# Side-chain swaps in a minibinder against a GIY-YIG domain-containing protein

An arginine flanked by glycines, at the start of a helix, marks the binding site on the target, a GIY-YIG domain-containing protein. A 92-residue minibinder is modelled against this largely basic surface. All structures and binding changes here are computed, not measured in the lab.

Target: MAAAKKPKWWVYVLRCADGTLYTGVTTDVPRRLAQHNAGTAAKYTRSRGPVEVVHTEPAKGRGPALRREAAIKKLPRADKLALVARRAA

Starting binder: QSAEEEYQDIIDFLEGLKSGDYEAAVESLEKFLESEENQAAFFENGDYEGLSDAIDAMINYAGLSKKQKKKLDKLIDKLIDFIEKKEKEEEQ

Predicted starting complex, target first:
């Protein structure tokens, strides 16, 4: 049995109060969401709170998480909106 | 006095992006990518959530030209390639 000692990484997307989207990575989505809403995470979300999680994906480590985050940020607008549309509605 | 030196290039990169100082940000990230010691220290102990936030800030900068954004994007891809490579090596 392989040891499950490595933290699980997530890619997440937040919807900000102004309707814009923010993409990030974390090992604990509820904790990171709380940090964003408390103003102790990113400047972008600090000025656009409250924020809510509209999408999450697991990743096999910090590298894959960062690469997927970068890929999501480069998606055509239609694909990005499709990724999160159900939660935004 | 040297404990923070391991991360200073990444800290300087983040500060450059936040201040809109493209030249400082690029210089700091290039220095980081040239130091295996700083890279290893960041891989082991770095703030990846903060790095993600900094990358997002760079992408949303209105003051950068297309050429500048392309340069930063390439450097960030190199950083991610490094992290991915080290992580795969660690898994073996």
């Amino acid at each position: 049995m392989a040891a499950a000692k490595k933290p699980k990484w997530w890619v997440y997307v937040l919807r900000c109060a102004d309707g814009t989207l923010y993409t990030g990575v974390t090992t604990d989505v509820p904790r990171r969401l709380a940090q964003h809403n408390a103003g102790t995470a990113a400047k972008y979300t600090r000025s656009r709170g409250p924020v809510e999680v509209v999408h999450t994906e697991p990743a096999k480590g910090r590298g894959p998480a960062l690469r997927r985050e970068a890929a999501i940020k480069k998606l055509p607008r239609a694909d990005k909106l499709a990724l999160v549309a159900r939660r935004a509605a | 006095q040297s404990a923070e030196e391991e991360y200073q290039d990444i800290i300087d990169f983040l500060e450059g992006l936040k201040s809109g100082d493209y030249e400082a940000a690029v210089e700091s990230l290039e220095k980081f990518l040239e130091s295996e010691e700083n890279q290893a220290a960041f891989f082991e102990n770095g703030d990846y959530e903060g790095l993600s936030d900094a990358i997002d800030a760079m992408i949303n900068y209105a003051g950068l030209s297309k050429k500048q954004k392309k340069k930063l994007d390439k450097l960030i891809d190199k950083l991610i390639d490094f992290i991915e490579k080290k992580e795969k090596e660690e898994e073996q």

Binder helix 4 lies across the target's strands, and helix 5 meets the target helix that begins at R62. Each variant is compared with the working design, the best so far.

## 1. E34S, D56N, D77E

These swaps are evaluated together, and the predicted effect on binding is favorable. In helix 4, D56 forms a salt bridge with target K73. N56 instead hydrogen-bonds to K73, Y22 and the T23 backbone, plausibly because an amide can donate as well as accept. S34 and E77 make no lasting contact, though neither is tested alone. All three swaps are kept.

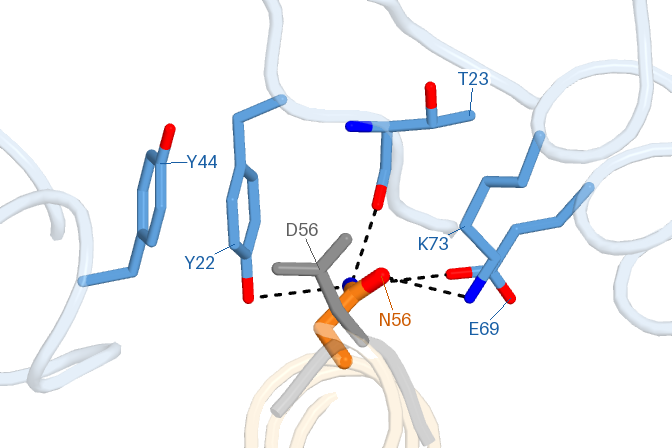
D56N, with the old side chain gray, the new one orange, and target residues including Y22, T23 and K73 blue. In every panel, a dashed line is a polar contact in that particular model; the text goes by what most predictions agree on, which may be fewer bonds.

## 2. Y48I, E87A, E91D

With these changes, the predicted hold on the target is much looser. In helix 4, I48 still packs against target W9 and R62 but lacks the tyrosine's hydrogen bond to R62. In helix 5, A87 gives up E87's salt bridge to R62 and hydrogen bonds to the R62 and G63 backbone. D91 still pairs with target K6, so the losses around R62 are the likelier cause.

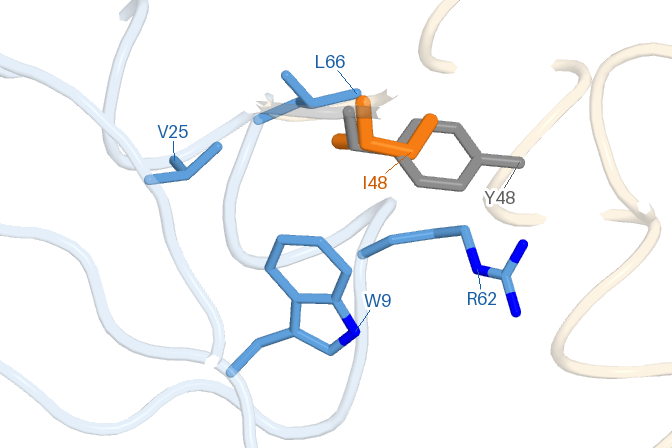
Y48I beside target W9, V25, R62 and L66.

## 3. F43Y, Y61S, D81N

Against the working design, this variant's predicted binding is judged better. In helix 3, F43 only grazes target R62, whereas Y43 packs against it and makes a backbone hydrogen bond. In helix 5, N81 trades a salt bridge with target R67 for a hydrogen bond. Loop position 61 stays clear of the target. Closer contact with R62 may explain the gain, and all three swaps carry forward.

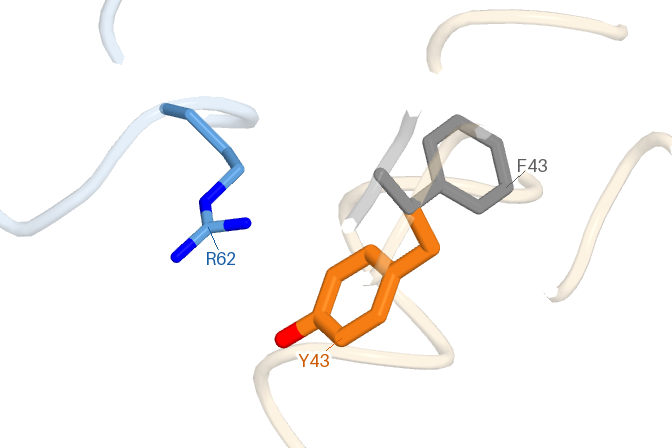
F43Y beside target R62.

## 4. I10F, A40I, I59E

These swaps appear inconsequential for predicted binding and are not kept. Positions 10 and 40, in helices 1 and 3, remain off the interface. E59 in helix 4 merely brushes target K73, while binder Y43 loses its backbone hydrogen bond.

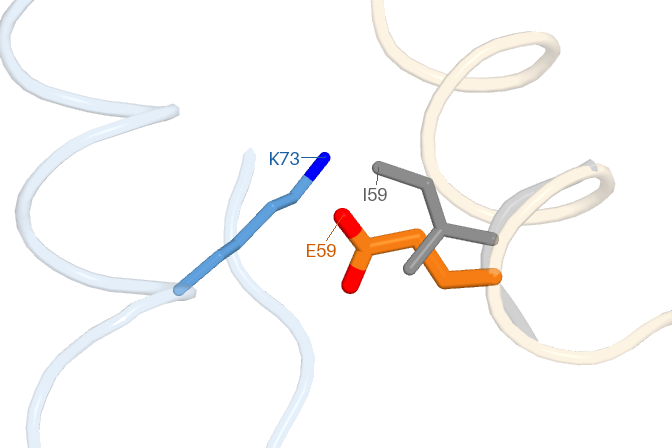
I59E beside target K73.

## 5. Q8P, N60D, D73K

With these swaps on the binder, predicted binding is down. In helix 4, N60 packs against target Y44, which D60 only skims. The lysine at binder position 73 loses a faint contact with target K74 and brings like charges near each other. P8 touches no target residue but could disturb helix 1.

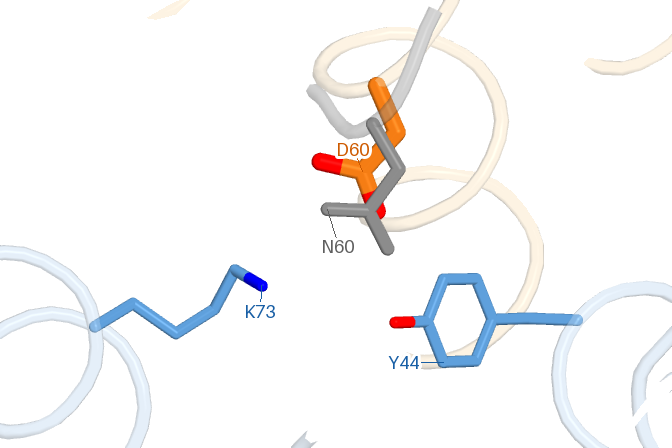
N60D beside target Y44 and K73.

## 6. E49L, E87G, E90D

This variant is predicted to grip the target far less firmly. In helix 4, L49 packs against target W9, T26 and R32 but cannot reproduce E49's salt bridges to R31 and R32 or its hydrogen bond to T26. G87 abandons target R62, and D90 loses a marginal contact with K6. The new packing seems a poor exchange for the glutamates' polar bonds.

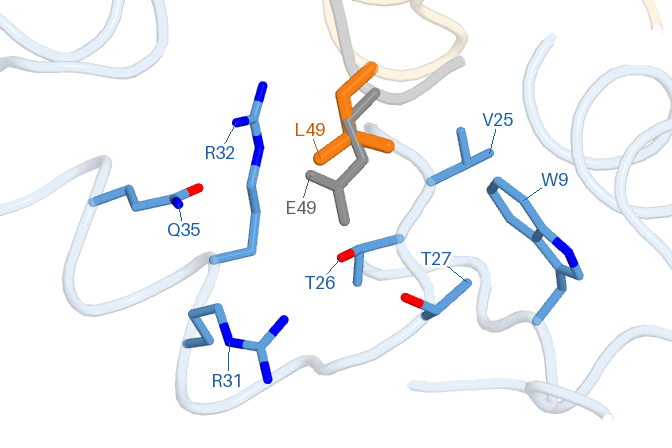
E49L among target W9, T26, R31 and R32.

## 7. D73Q, E84D, E87D

The predicted effect of these helix 5 swaps is unfavorable. Q73 leaves target K74, and D84 keeps the R67 salt bridge but no longer packs on G63. D87 pairs with target R62 and K6 yet loses the backbone hydrogen bonds. Aspartate keeps the charge but is probably too short to reach the start of the target helix.

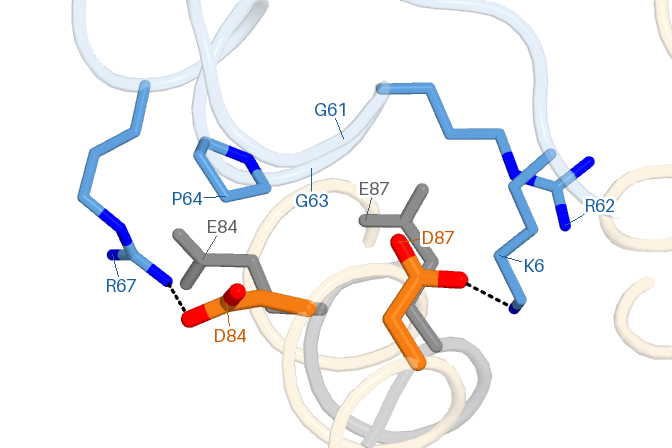
E87D and E84D near target K6, R62, G63 and R67.

## 8. L14I, K85E

After these changes, the modelled hold is neither tighter nor looser. Neither position, in helices 1 and 5, contacts the target before or after. Elsewhere, binder I59 gains packing on target K73, while binder Y48 slips off L66. The working design stands.

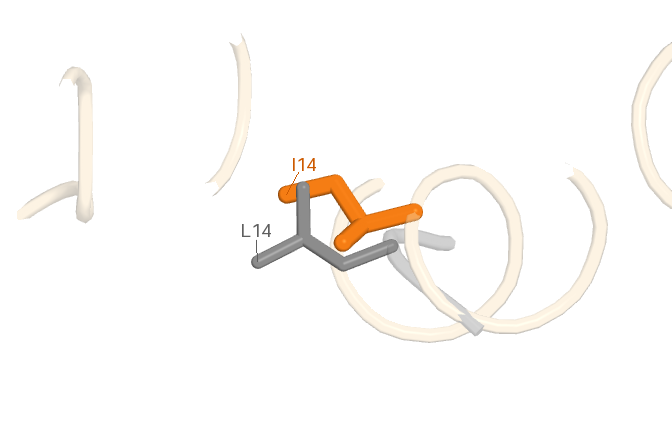
L14I, with no target residue close enough to draw.

## 9. G16N, L29F

This variant's predicted binding is judged better than the working design's, and both swaps are kept. The positions, in helices 1 and 2, make no steady target contact. The shifts at binder I59 and Y48 match those of variant 8, so contacts do not explain the gain. An effect on the binder's own fold is possible.

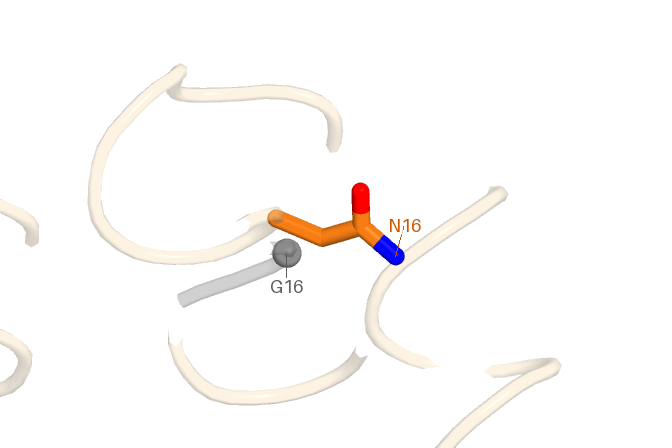
G16N, with no target residue within drawing range.

## 10. D53E, I55L, E87I

These swaps appear severely detrimental to predicted binding, and no reliable pose emerges. In helix 4, D53 normally hydrogen-bonds to target Y22 and pairs with R32, an arrangement a longer acid may not fit. I55 only grazes target K73. Isoleucine at 87 cannot supply the glutamate's polar bonds to R62.

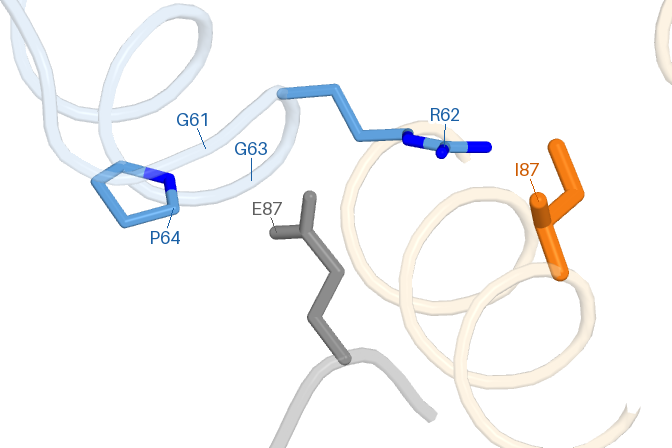
E87I laid onto the earlier design's pose, near target G61, R62 and G63.

## 11. Y43K, D53F, I59Y

Here predicted binding is sharply down, and the binder cannot be placed with confidence. K43 would put a positive charge where tyrosine packs against target R62. F53 removes the carboxylate serving Y22 and R32, and Y59 adds bulk beside target K73. Any of these could contribute.

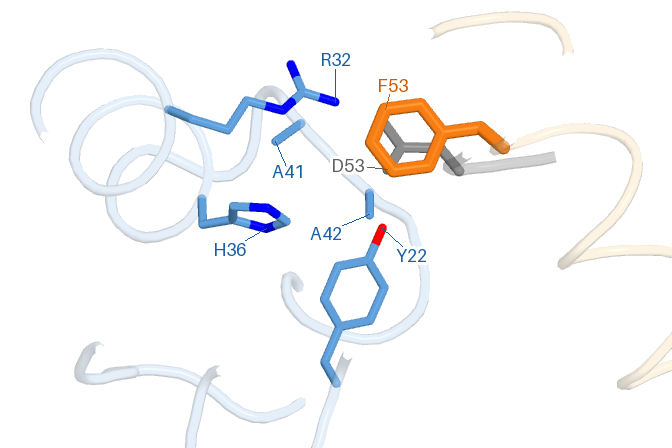
D53F among target Y22, R32, H36 and A42.

## 12. N56Q, N60V, I83Y

The resulting binder is predicted to grip much less firmly, with no dependable pose. Glutamine may overshoot N56's partners, target Y22, T23 and K73. V60 replaces the amide resting on target Y44, and Y83 in helix 5 may crowd R62, where isoleucine fits.

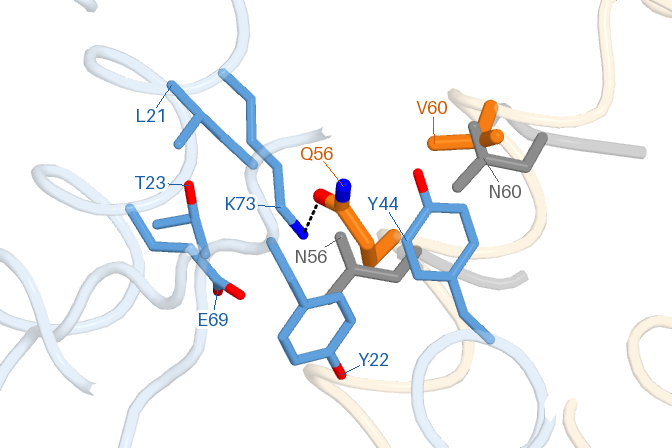
N56Q and N60V near target Y22, T23, Y44 and K73.

## 13. E49L, S52T, D73E

The predicted effect of this set is strongly unfavorable, and the pose is uncertain. L49 again removes the charge facing target R31 and R32, this time with binder E87 intact. In helix 4, T52 adds a methyl where serine hydrogen-bonds to target E69. E73 lengthens the acid paired with target K74.

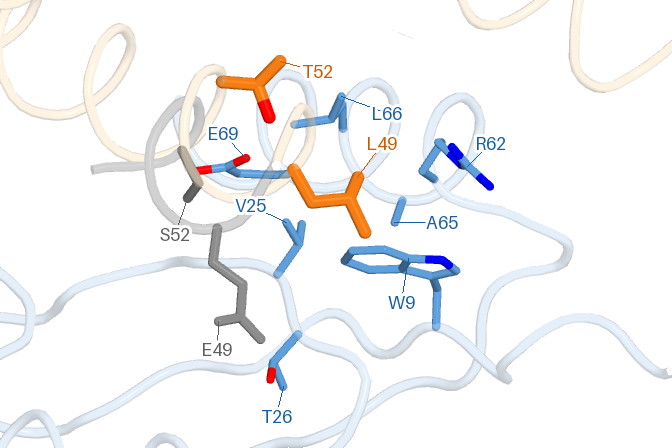
E49L and S52T laid onto the earlier design's pose, near target W9, T26 and E69.

## 14. Q39K, N60D

With this pair, the predicted hold is looser. Position 39 in helix 3 stays off the target, and D60 still packs against target Y44, so the contacts offer no clear reason. Since variant 5 also carries N60D and falls back, a neutral amide may suit this spot better than an acid.

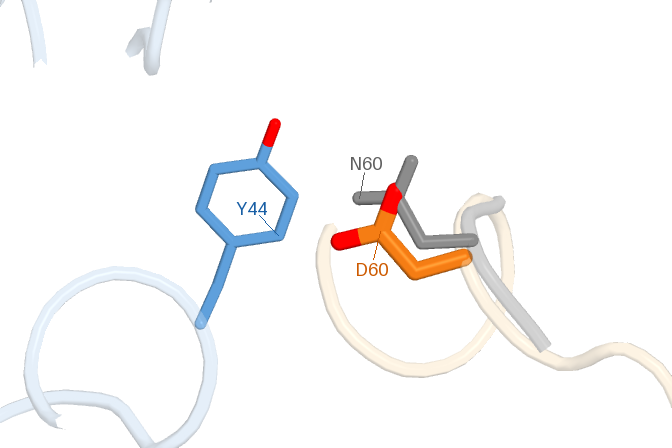
N60D beside target Y44.

## 15. Y48L, N56R, I80F

This variant's predicted binding is judged far worse, with no trustworthy pose. L48 removes the ring lying against target W9 and R62. R56 puts a long cation beside target K73, and F80 enlarges the helix 5 side chain packed against L66 and R67. Repulsion and poor fit are both plausible.

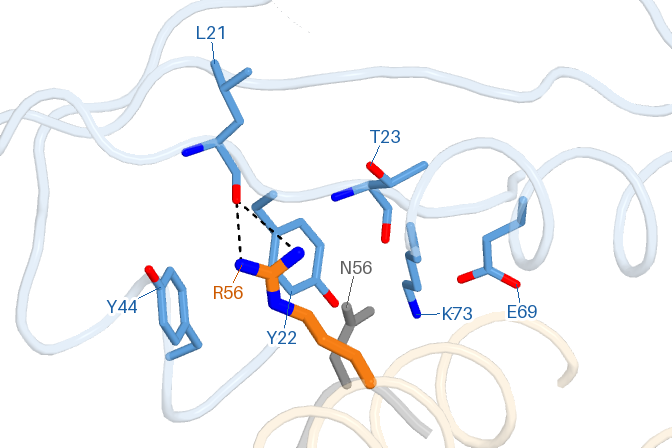
N56R near target Y22, T23 and K73.

## 16. E49I, N56Q, E90F

These swaps appear highly detrimental to predicted binding, leaving the pose unresolved. I49 cannot pair with target R31 and R32, and Q56 again lengthens the amide facing Y22. E90 has only a glancing contact with target K6, making the helix 4 swaps the stronger suspects.

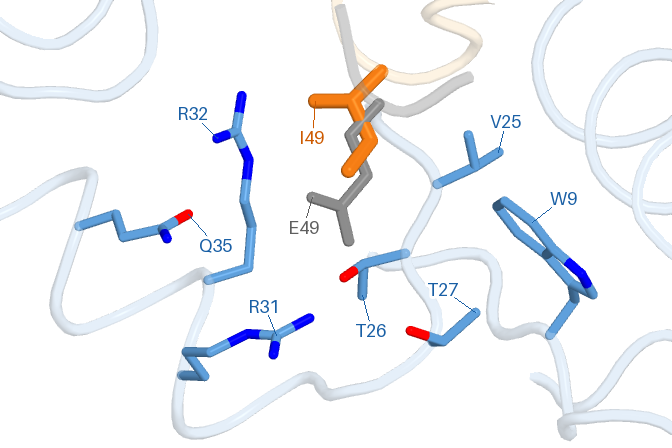
E49I among target T26, R31 and R32.

## 17. A3H, I59E, I83V

With these swaps, predicted binding is flat, and they are not kept. H3, in a loop, stays off the target. E59 trades packing on target K73 for a salt bridge, while binder D73 loses its bridge to K74. V83 still packs against target R62 and also meets G63, suggesting that a smaller side chain is tolerated.

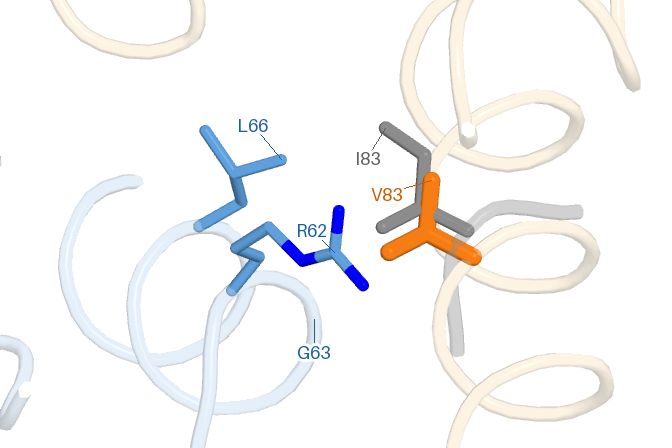
I83V beside target R62, G63 and L66.

## The final design and what the target favors

The best design is variant 9, which carries G16N, L29F, E34S, F43Y, D56N, Y61S, D77E and D81N. Its modelled interface is confident, and it is predicted to bind far better than the starting binder.

Final binder: QSAEEEYQDIIDFLENLKSGDYEAAVESFEKFLSSEENQAAFYENGDYEGLSDAINAMINSAGLSKKQKKKLDKLIEKLINFIEKKEKEEEQ

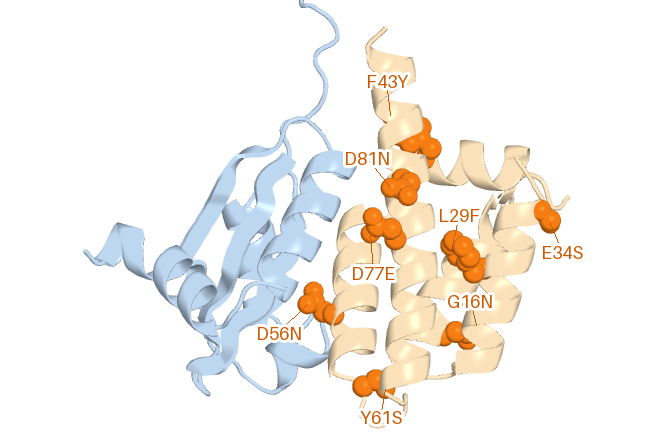
The final complex, with the target pale blue, the binder pale orange and side chains that differ from the start as orange spheres.

Because swaps come in groups, preferences at single positions are inferences. The predictions favor acids of the right length facing the target's arginines: E87 for R62 and the adjoining backbone, E49 for R31 and R32, D53 for R32 and Y22, and E84 for R67.

They also favor compact, neutral polar side chains along helix 4, with S52 at target E69, N56 among Y22, T23 and K73, and N60 against Y44. Binder Y43, Y48, I80 and I83 supply packing around target W9, R62, L66 and R67. Position 59 appears to accept isoleucine or glutamate, and position 83 isoleucine or valine.

The predictions argue against losing the carboxylate at 49, 53 or 87, shortening it at 87, enlarging 53 or 56, replacing Y48 with an aliphatic residue, or placing an acid at 60.